# Substitutions in a minibinder against bacterial cytidylate kinase

Target, bacterial cytidylate kinase: MIIGITGTDGSGKGTIVDYLVTKLGFTHYSSRDLIMQEVTKRGLEPDRVNARVIGNALRAEFGADVIVRKALEKVAENKIENAVIESIRAVKEAETLKQAGGVLLAVDAAPELRYERIVGRGSDTDKVSFSDFQKHEALEMNDPDPNGMQKAKVMEMADHTIFNDCTIPELHLVVDEFLRKYQK

Starting minibinder: SKHRRNFAFNKQEKEGKGMQYSIIVTHFLDGERIETTGINIPDEETLKKAKDEVAEIVDKIRKEKDEKKIQRLIERLKKLLERYQKEYEEYEGQ

The predicted pose of the binder on its target:
């Protein structure tokens, strides 16, 4: 089974990925890790600056879905039974995932709850107001750049959307229900 | 008592039946799953409307502290789900 993860920040995507990997034996393919592998292959230092430069260069040369295609190649080469690919952020990535037989899972939650999760864990961090959080998120959801983040469109393409209002143990039970529906 | 309701919605192609749409609502009380309700939805446009209505009621339940008000919101959610299920059954000839 191949799962692609998308969704809003602070919604619980990381909790779902952790559960799939640590308890259910899924192999995790992250865009960051795949880009870092390419950085290393090119003999560059594995840092955030080089990851951004190489990630952007790959997408410019090979298309918006190149990182997802690399993940799918590794799934096939390594004969991975259960894979989770994180995160799906562009329409082309979602299309490529689905064409490979993957299930697109979106995760969302109430904006106030997501805000509290993002800011409430950094007690001494710069305070981003709820209004500023919403403005920043709106830009990510509807970026007019065709190579930008297309979260709203990608979430509309999801085969399944979890609206997370749960504790971690409750969310695990919700993920179990999702898997029962799609693994057959 | 902490009442939480999680919901999920999906669209899935089924062999010989075309695209299916559904909403699943799970009720948790003090960390225990006590009820799961699944309903079918006739089309994607109706799913989007139902999603927004369910999300609003679930958010109100999460914010509410008065048990009597919570019970009224739960009943409102049940009636909403029942209305959508009847709409689906009419389209399917059930």
């Amino acid at each position: 089974m191949i799962i692609g993860i998308t969704g809003t920040d602070g919604s619980g995507k990381g909790t779902i990925v952790d559960y799939l990997v640590t308890k259910l034996g899924f192999t995790h393919y992250s865009s960051r890790d795949l880009i870092m592998q390419e950085v290393t292959k090119r003999g560059l230092e594995p840092d955030r600056v080089n990851a951004r430069v190489i990630g952007n260069a790959l997408r410019a040369e090979f298309g918006a879905d190149v990182i997802v295609r690399k993940a799918l190649e590794k799934v096939a080469e390594n004969k991975i039974e259960n894979a989770v690919i994180e995160s799906i952020r562009a329409v082309k990535e979602a299309e490529t995932l689905k064409q490979a037989g993957g299930v697109l899972l979106a995760v969302d939650a109430a904006p106030e709850l997501r805000y509290e999760r993002i800011v409430g864990r950094g007690s001494d961090t710069d305070k981003v107001s709820f209004s500023d959080f919403q403005k920043h998120e709106a830009l990510e959801m509807n970026d007019p750049d065709p190579n930008g983040m297309q979260k709203a469109k990608v979430m509309e393409m999801a085969d399944h959307t979890i609206f997370n209002d749960c504790t971690i143990p409750e969310l695990h039970l919700v993920v179990d229900e999702f898997l029962r529906k799609y693994q057959k | 008592s902490k009442h939480r309701r999680n919901f999920a919605f999906n669209k899935q192609e089924k062999e010989g039946k075309g695209m299916q749409y559904s909403i699943i609502v799970t009720h948790f009380l003090d960390g225990e799953r006590i009820e799961t309700t699944g309903i079918n939805i006739p089309d994607e446009e109706t799913l989007k409307k139902a999603k927004d209505e369910v999300a609003e009621i679930v958010d109100k339940i999460r914010k509410e502290k008065d048990e009597k008000k919570i019970q009224r919101l739960i009943e409102r959610l049940k009636k909403l789900l029942e209305r959508y299920q009847k709409e689906y059954e009419e389209y399917e000839g059930q």

All structures and outcomes here are computed rather than measured, with each effect judged by comparing predicted interfaces.

Design 1. N6P changes a binder loop residue whose asparagine hydrogen-bonds to the backbone of target F163 and rests against target C166 and V174. The result is a predicted gain over the start, and this design becomes the running best. Proline gives up the hydrogen bond but stays against C166 and V174. Nearby, binder R4 now reaches target E170, and the backbone of binder R5 hydrogen-bonds to target D165. Proline restricts backbone rotation, so it may hold the loop in a shape that presents its neighbours well.

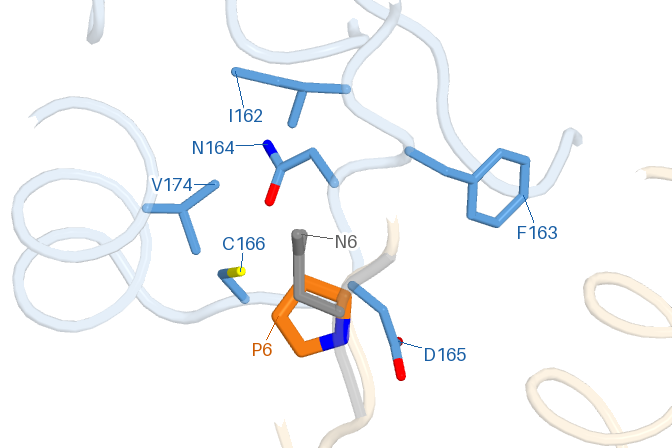
N6P near target F163, C166 and V174, with the old side chain in gray, the new one in orange and target residues in blue. These views use one predicted model apiece and draw its polar contacts as dashes; the text goes by what most predictions agree on, which may be fewer bonds.

Design 2. N10R falls in the binder's second strand, where asparagine hydrogen-bonds to target H160, Y182 and the backbone of D159, and lies against target K181. A large predicted loss follows, so N10 stays. The variant cannot be placed reliably on the target, leaving its contacts unknown. A short amide can both donate and accept hydrogen bonds, whereas arginine is probably too long for this niche and brings positive charge toward K181.

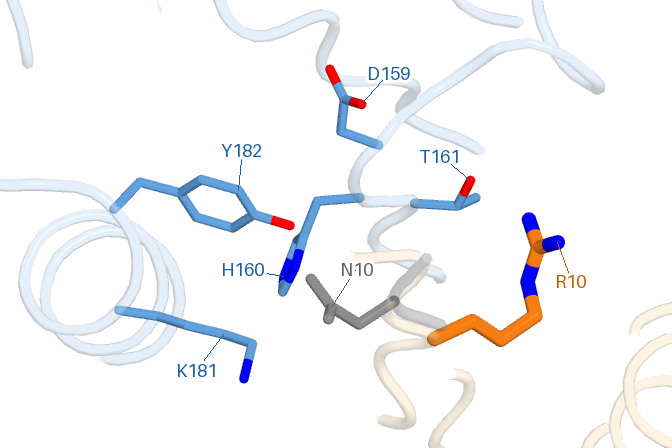
N10R overlaid on the earlier pose, with target D159, H160, K181 and Y182.

Design 3. R33V replaces an arginine in the binder's fourth strand that forms a salt bridge with target E177 while sitting near the like-charged target R180. This brings a large predicted loss, and the running best is unchanged. No dependable arrangement of the complex emerges. Valine generally suits strands and would remove any repulsion from R180, but it cannot pair with glutamate, and that pairing appears to matter more.

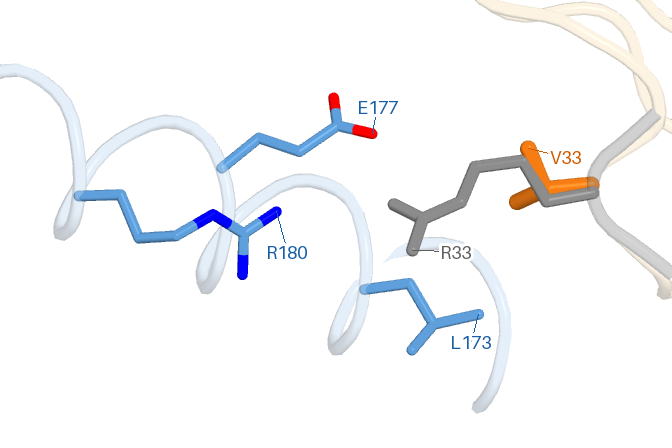
R33V overlaid on the earlier pose, with target L173, E177 and R180.

Design 4. R4E reverses a charge in the binder's first strand, where arginine lies along target D165, C166, T167 and E170 and makes a salt bridge with E170. The predicted loss is large, and R4 is retained. The binder's position becomes uncertain. A likely cause is electrostatic: glutamate near the acidic D165 and E170 would turn attraction into repulsion.

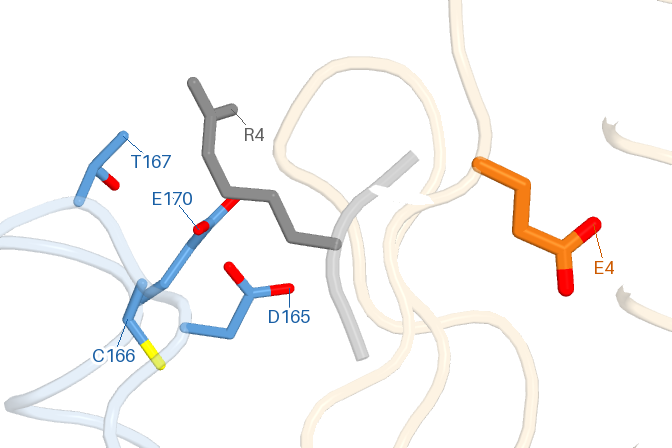
R4E set on the earlier pose, beside target D165, C166, T167 and E170.

Design 5. F28Y adds a hydroxyl to a ring in the binder's third strand that sits against E170, L173 and V174 on a target helix. It produces a large predicted loss and is dropped. There is no trustworthy placement from which to read the tyrosine's contacts. Leucine and valine offer a nonpolar surface, so the hydroxyl may be crowded there, or stripped of water without finding a hydrogen-bond partner in return.

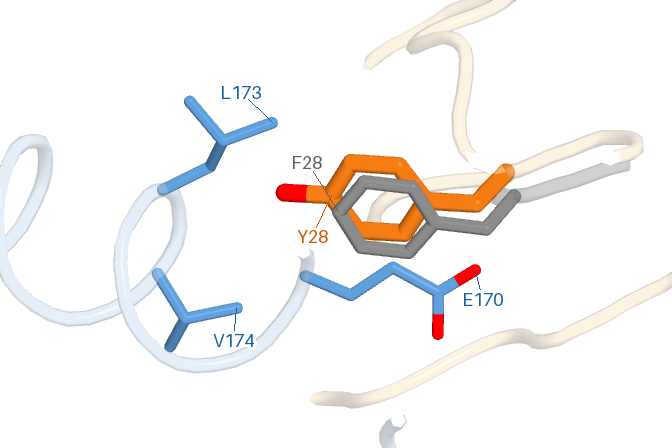
F28Y beside target E170, L173 and V174.

Design 6. G38D puts a side chain on the binder's fourth strand, at a glycine with no consistent target contact. The outcome is a large predicted gain, making N6P+G38D the running best. The aspartate forms a salt bridge with target K181. Binder A8 also gains contact with target I162, and binder Q12 hydrogen-bonds to the backbone of K181 and leans on target Y182, although binder F9 loses its packing against target T161. The new charge pair plausibly anchors the end of the target helix and helps the neighbouring contacts settle.

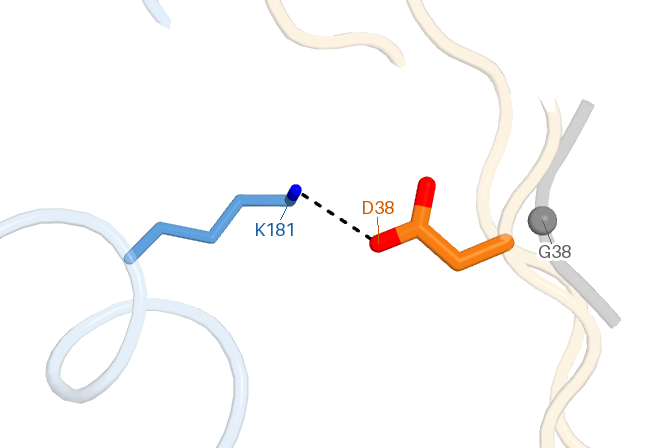
G38D beside target K181.

Design 7. F9L alters a residue in the binder's second strand that pairs backbone to backbone with target T161 and touches target F163. A predicted gain results, and the running best is now N6P+F9L+G38D. Leucine keeps both the backbone hydrogen bond and the contact with F163, so the contacts do not explain the improvement. The smaller nonpolar side chain may simply fit more comfortably beside the target's ring.

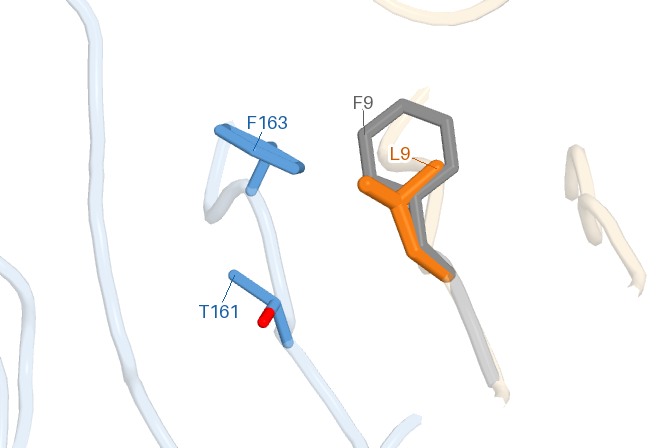
F9L beside target T161 and F163.

Design 8. K11P lies further along the same binder strand, where lysine hydrogen-bonds to the backbone of target E156 and pairs its own backbone with that of target D159. The design suffers a large predicted loss, so K11 remains. Its docking is unresolved. Proline lacks a backbone amide hydrogen and fits poorly in a paired strand, so it probably disrupts the pairing. A residue that helps in the loop at binder position 6 need not help in a strand.

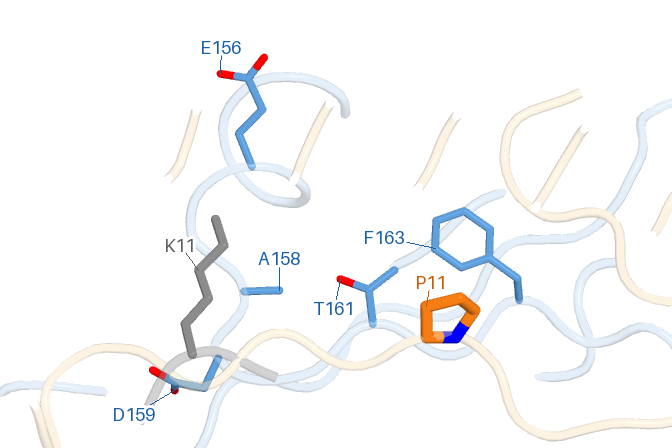
K11P superimposed on the earlier pose, with target E156, A158 and D159.

Design 9. L9H exchanges the binder leucine that contacts target F163 and shares a backbone hydrogen bond with target T161. Against the running best this is a large predicted loss, and leucine is kept. No reliable complex is predicted. Histidine could in principle make the same backbone bond, which points to the side chain as the cause. Phenylalanine and leucine are both accommodated, suggesting that the surface beside F163 needs a nonpolar partner.

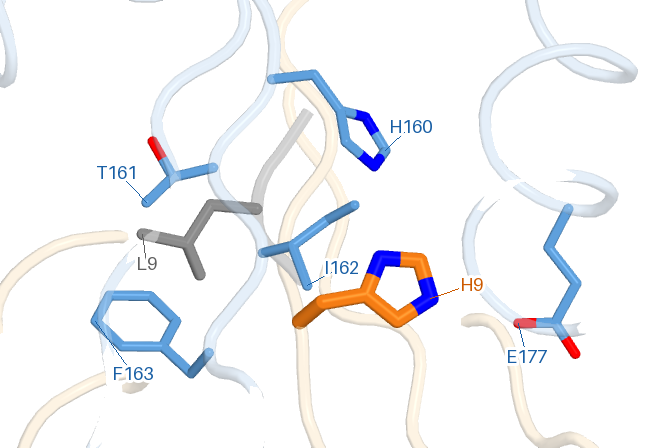
L9H overlaid on the earlier pose, with target T161, I162 and F163.

Design 10. P6I replaces the binder's loop proline, which nestles against target C166 and V174. The substitution gives a large predicted loss and is not carried forward. Where the isoleucine would sit is unclear. Since the polar asparagine also supports an interface here, hydrophobicity seems not to be the main requirement. Proline and asparagine both suit turns, while isoleucine, branched close to the backbone, may distort or crowd this one.

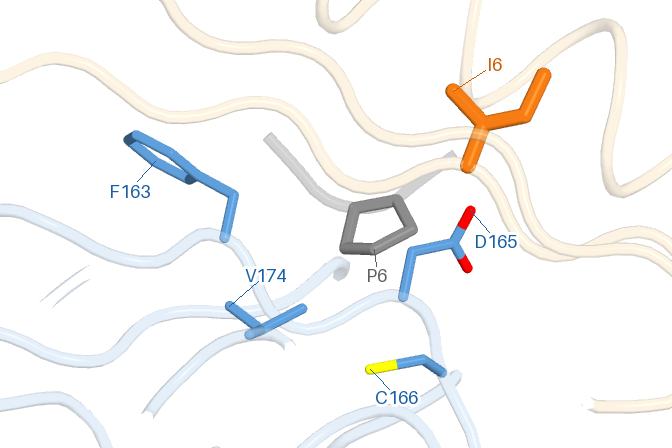
P6I set on the earlier pose, near target F163, C166 and V174.

Design 11. N10D turns an amide into a carboxylate at the binder position that now hydrogen-bonds to target H160 and Y182 and touches target K181. The prediction is a large loss, leaving the running best as it is. The new contacts cannot be assigned. Aspartate is nearly the same size as asparagine, but its side chain cannot donate a hydrogen bond and is costly to bury. Taken with N10R, this suggests that the site needs a compact, neutral, polar group.

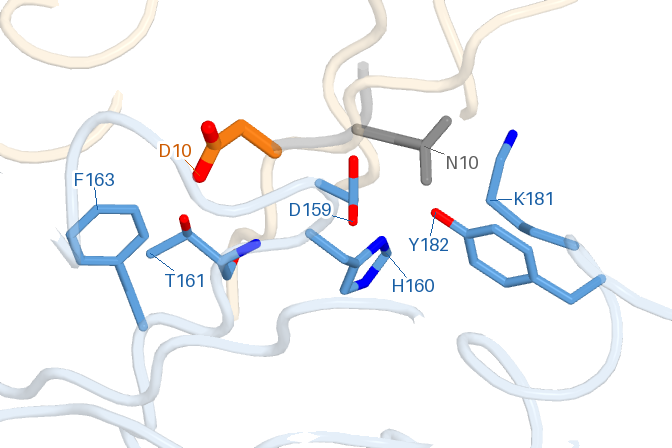
N10D superimposed on the earlier pose, with target D159, H160, K181 and Y182.

Design 12. R33K substitutes lysine for the binder arginine that pairs with target E177 near target R180. The prediction is essentially unchanged, and the running best keeps its arginine. Lysine makes the same salt bridge and likewise sits near R180, while elsewhere binder R4 loses contact with target T167. A positive charge on a long side chain seems to be enough at position 33, whichever group carries it.

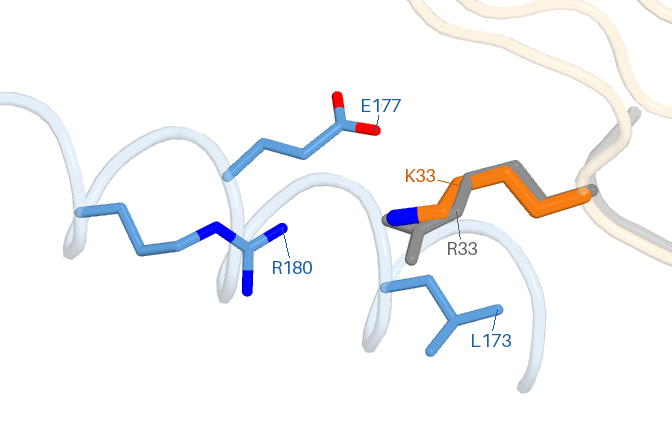
R33K beside target L173, E177 and R180.

Design 13. T36V swaps a hydroxyl for a methyl group in the binder's fourth strand, where threonine both hydrogen-bonds to target E177 and rests against it. A large predicted loss results, and T36 stays. The variant has no well-defined position on the target. Because valine is almost the same shape as threonine, the missing hydrogen bond is the likely cause, leaving the carboxylate of E177 against a nonpolar group.

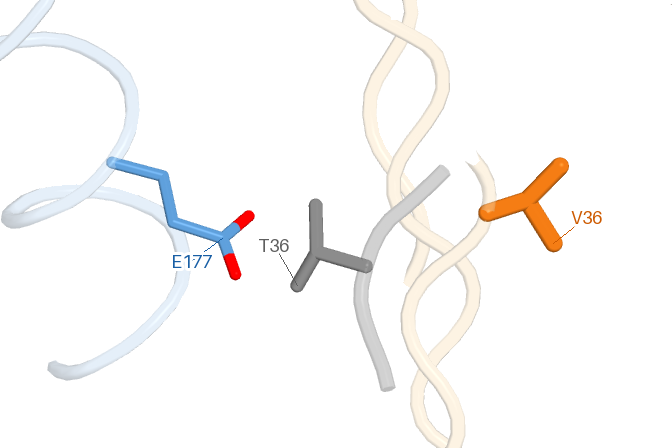
T36V overlaid on the earlier pose, with target E177.

Design 14. D38W places tryptophan at the binder aspartate that forms a salt bridge with target K181. Here the predicted loss is large, so the aspartate is retained. The prediction does not settle on a bound arrangement. Tryptophan removes the charge pair, but glycine also lacks it and still supports an interface, so the bulky ring probably adds a steric problem of its own.

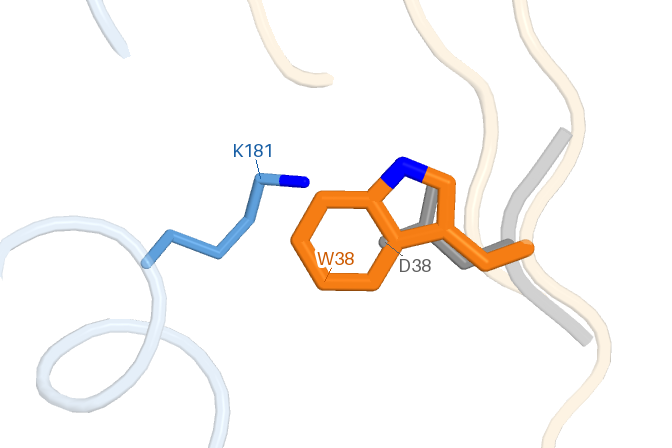
D38W set on the earlier pose, beside target K181.

Design 15. R33S puts a small polar residue in place of the binder arginine that reaches target E177 alongside target R180. It leads to a large predicted loss and is set aside. The complex is too uncertain to show new contacts. Serine is uncharged and probably too short to reach E177. With valine also losing and lysine holding level, polarity alone appears unable to replace reach and positive charge.

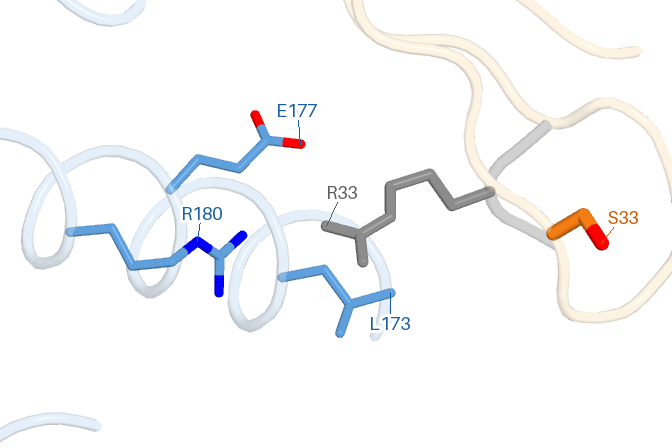
R33S superimposed on the earlier pose, with target L173, E177 and R180.

Design 16. R4H changes the binder arginine that runs along the target loop at D165, C166 and T167 and forms a salt bridge with target E170. The comparison shows a large predicted loss, and R4 remains. Histidine's contacts cannot be read with confidence. It is shorter than arginine and mostly neutral at physiological pH, so it probably cannot sustain the salt bridge. Together with R4E, this suggests that merely avoiding a negative charge here is not enough.

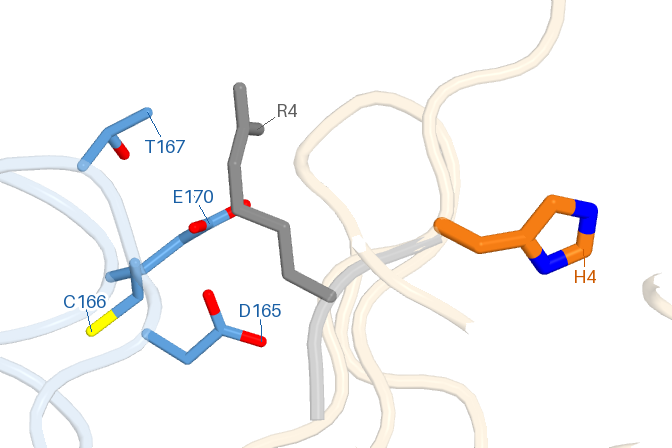
R4H overlaid on the earlier pose, with target D165, C166, T167 and E170.

The best design overall is design 7, N6P+F9L+G38D, which shows a large predicted gain over the start and has a confidently modelled interface.

Its sequence: SKHRRPFALNKQEKEGKGMQYSIIVTHFLDGERIETTDINIPDEETLKKAKDEVAEIVDKIRKEKDEKKIQRLIERLKKLLERYQKEYEEYEGQ

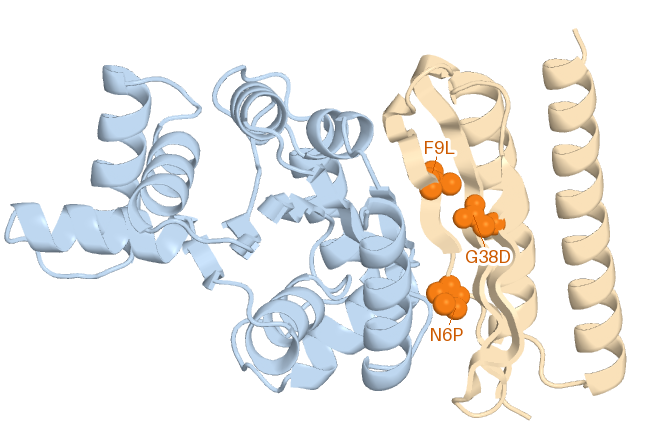
The whole final complex, with the target in pale blue, the binder in pale orange and the side chains that differ from the start as orange spheres.

The predictions favor a binder that pairs a strand with the target's D159 to F163 segment, through the backbones of binder positions 7, 9 and 11. Along it, they favor a nonpolar side chain at 9, with leucine ahead of phenylalanine, and a neutral asparagine at 10 for target H160 and Y182. In the preceding loop, proline is the best residue tried at 6.

Against the target helix that carries E170, E177 and K181, the predictions favor matched charges: binder arginine at 4 for E170, arginine or lysine at 33 for E177, and aspartate at 38 for K181. Binder T36 supplies a hydroxyl to E177, and binder F28 lays a nonpolar ring over target L173 and V174.

On the binder, the predictions argue against proline at 11, isoleucine at 6, added polarity at 9 or 28, either charge at 10, removal of the hydroxyl at 36, a bulky ring at 38, and loss of the long, positive side chain at 4 or 33.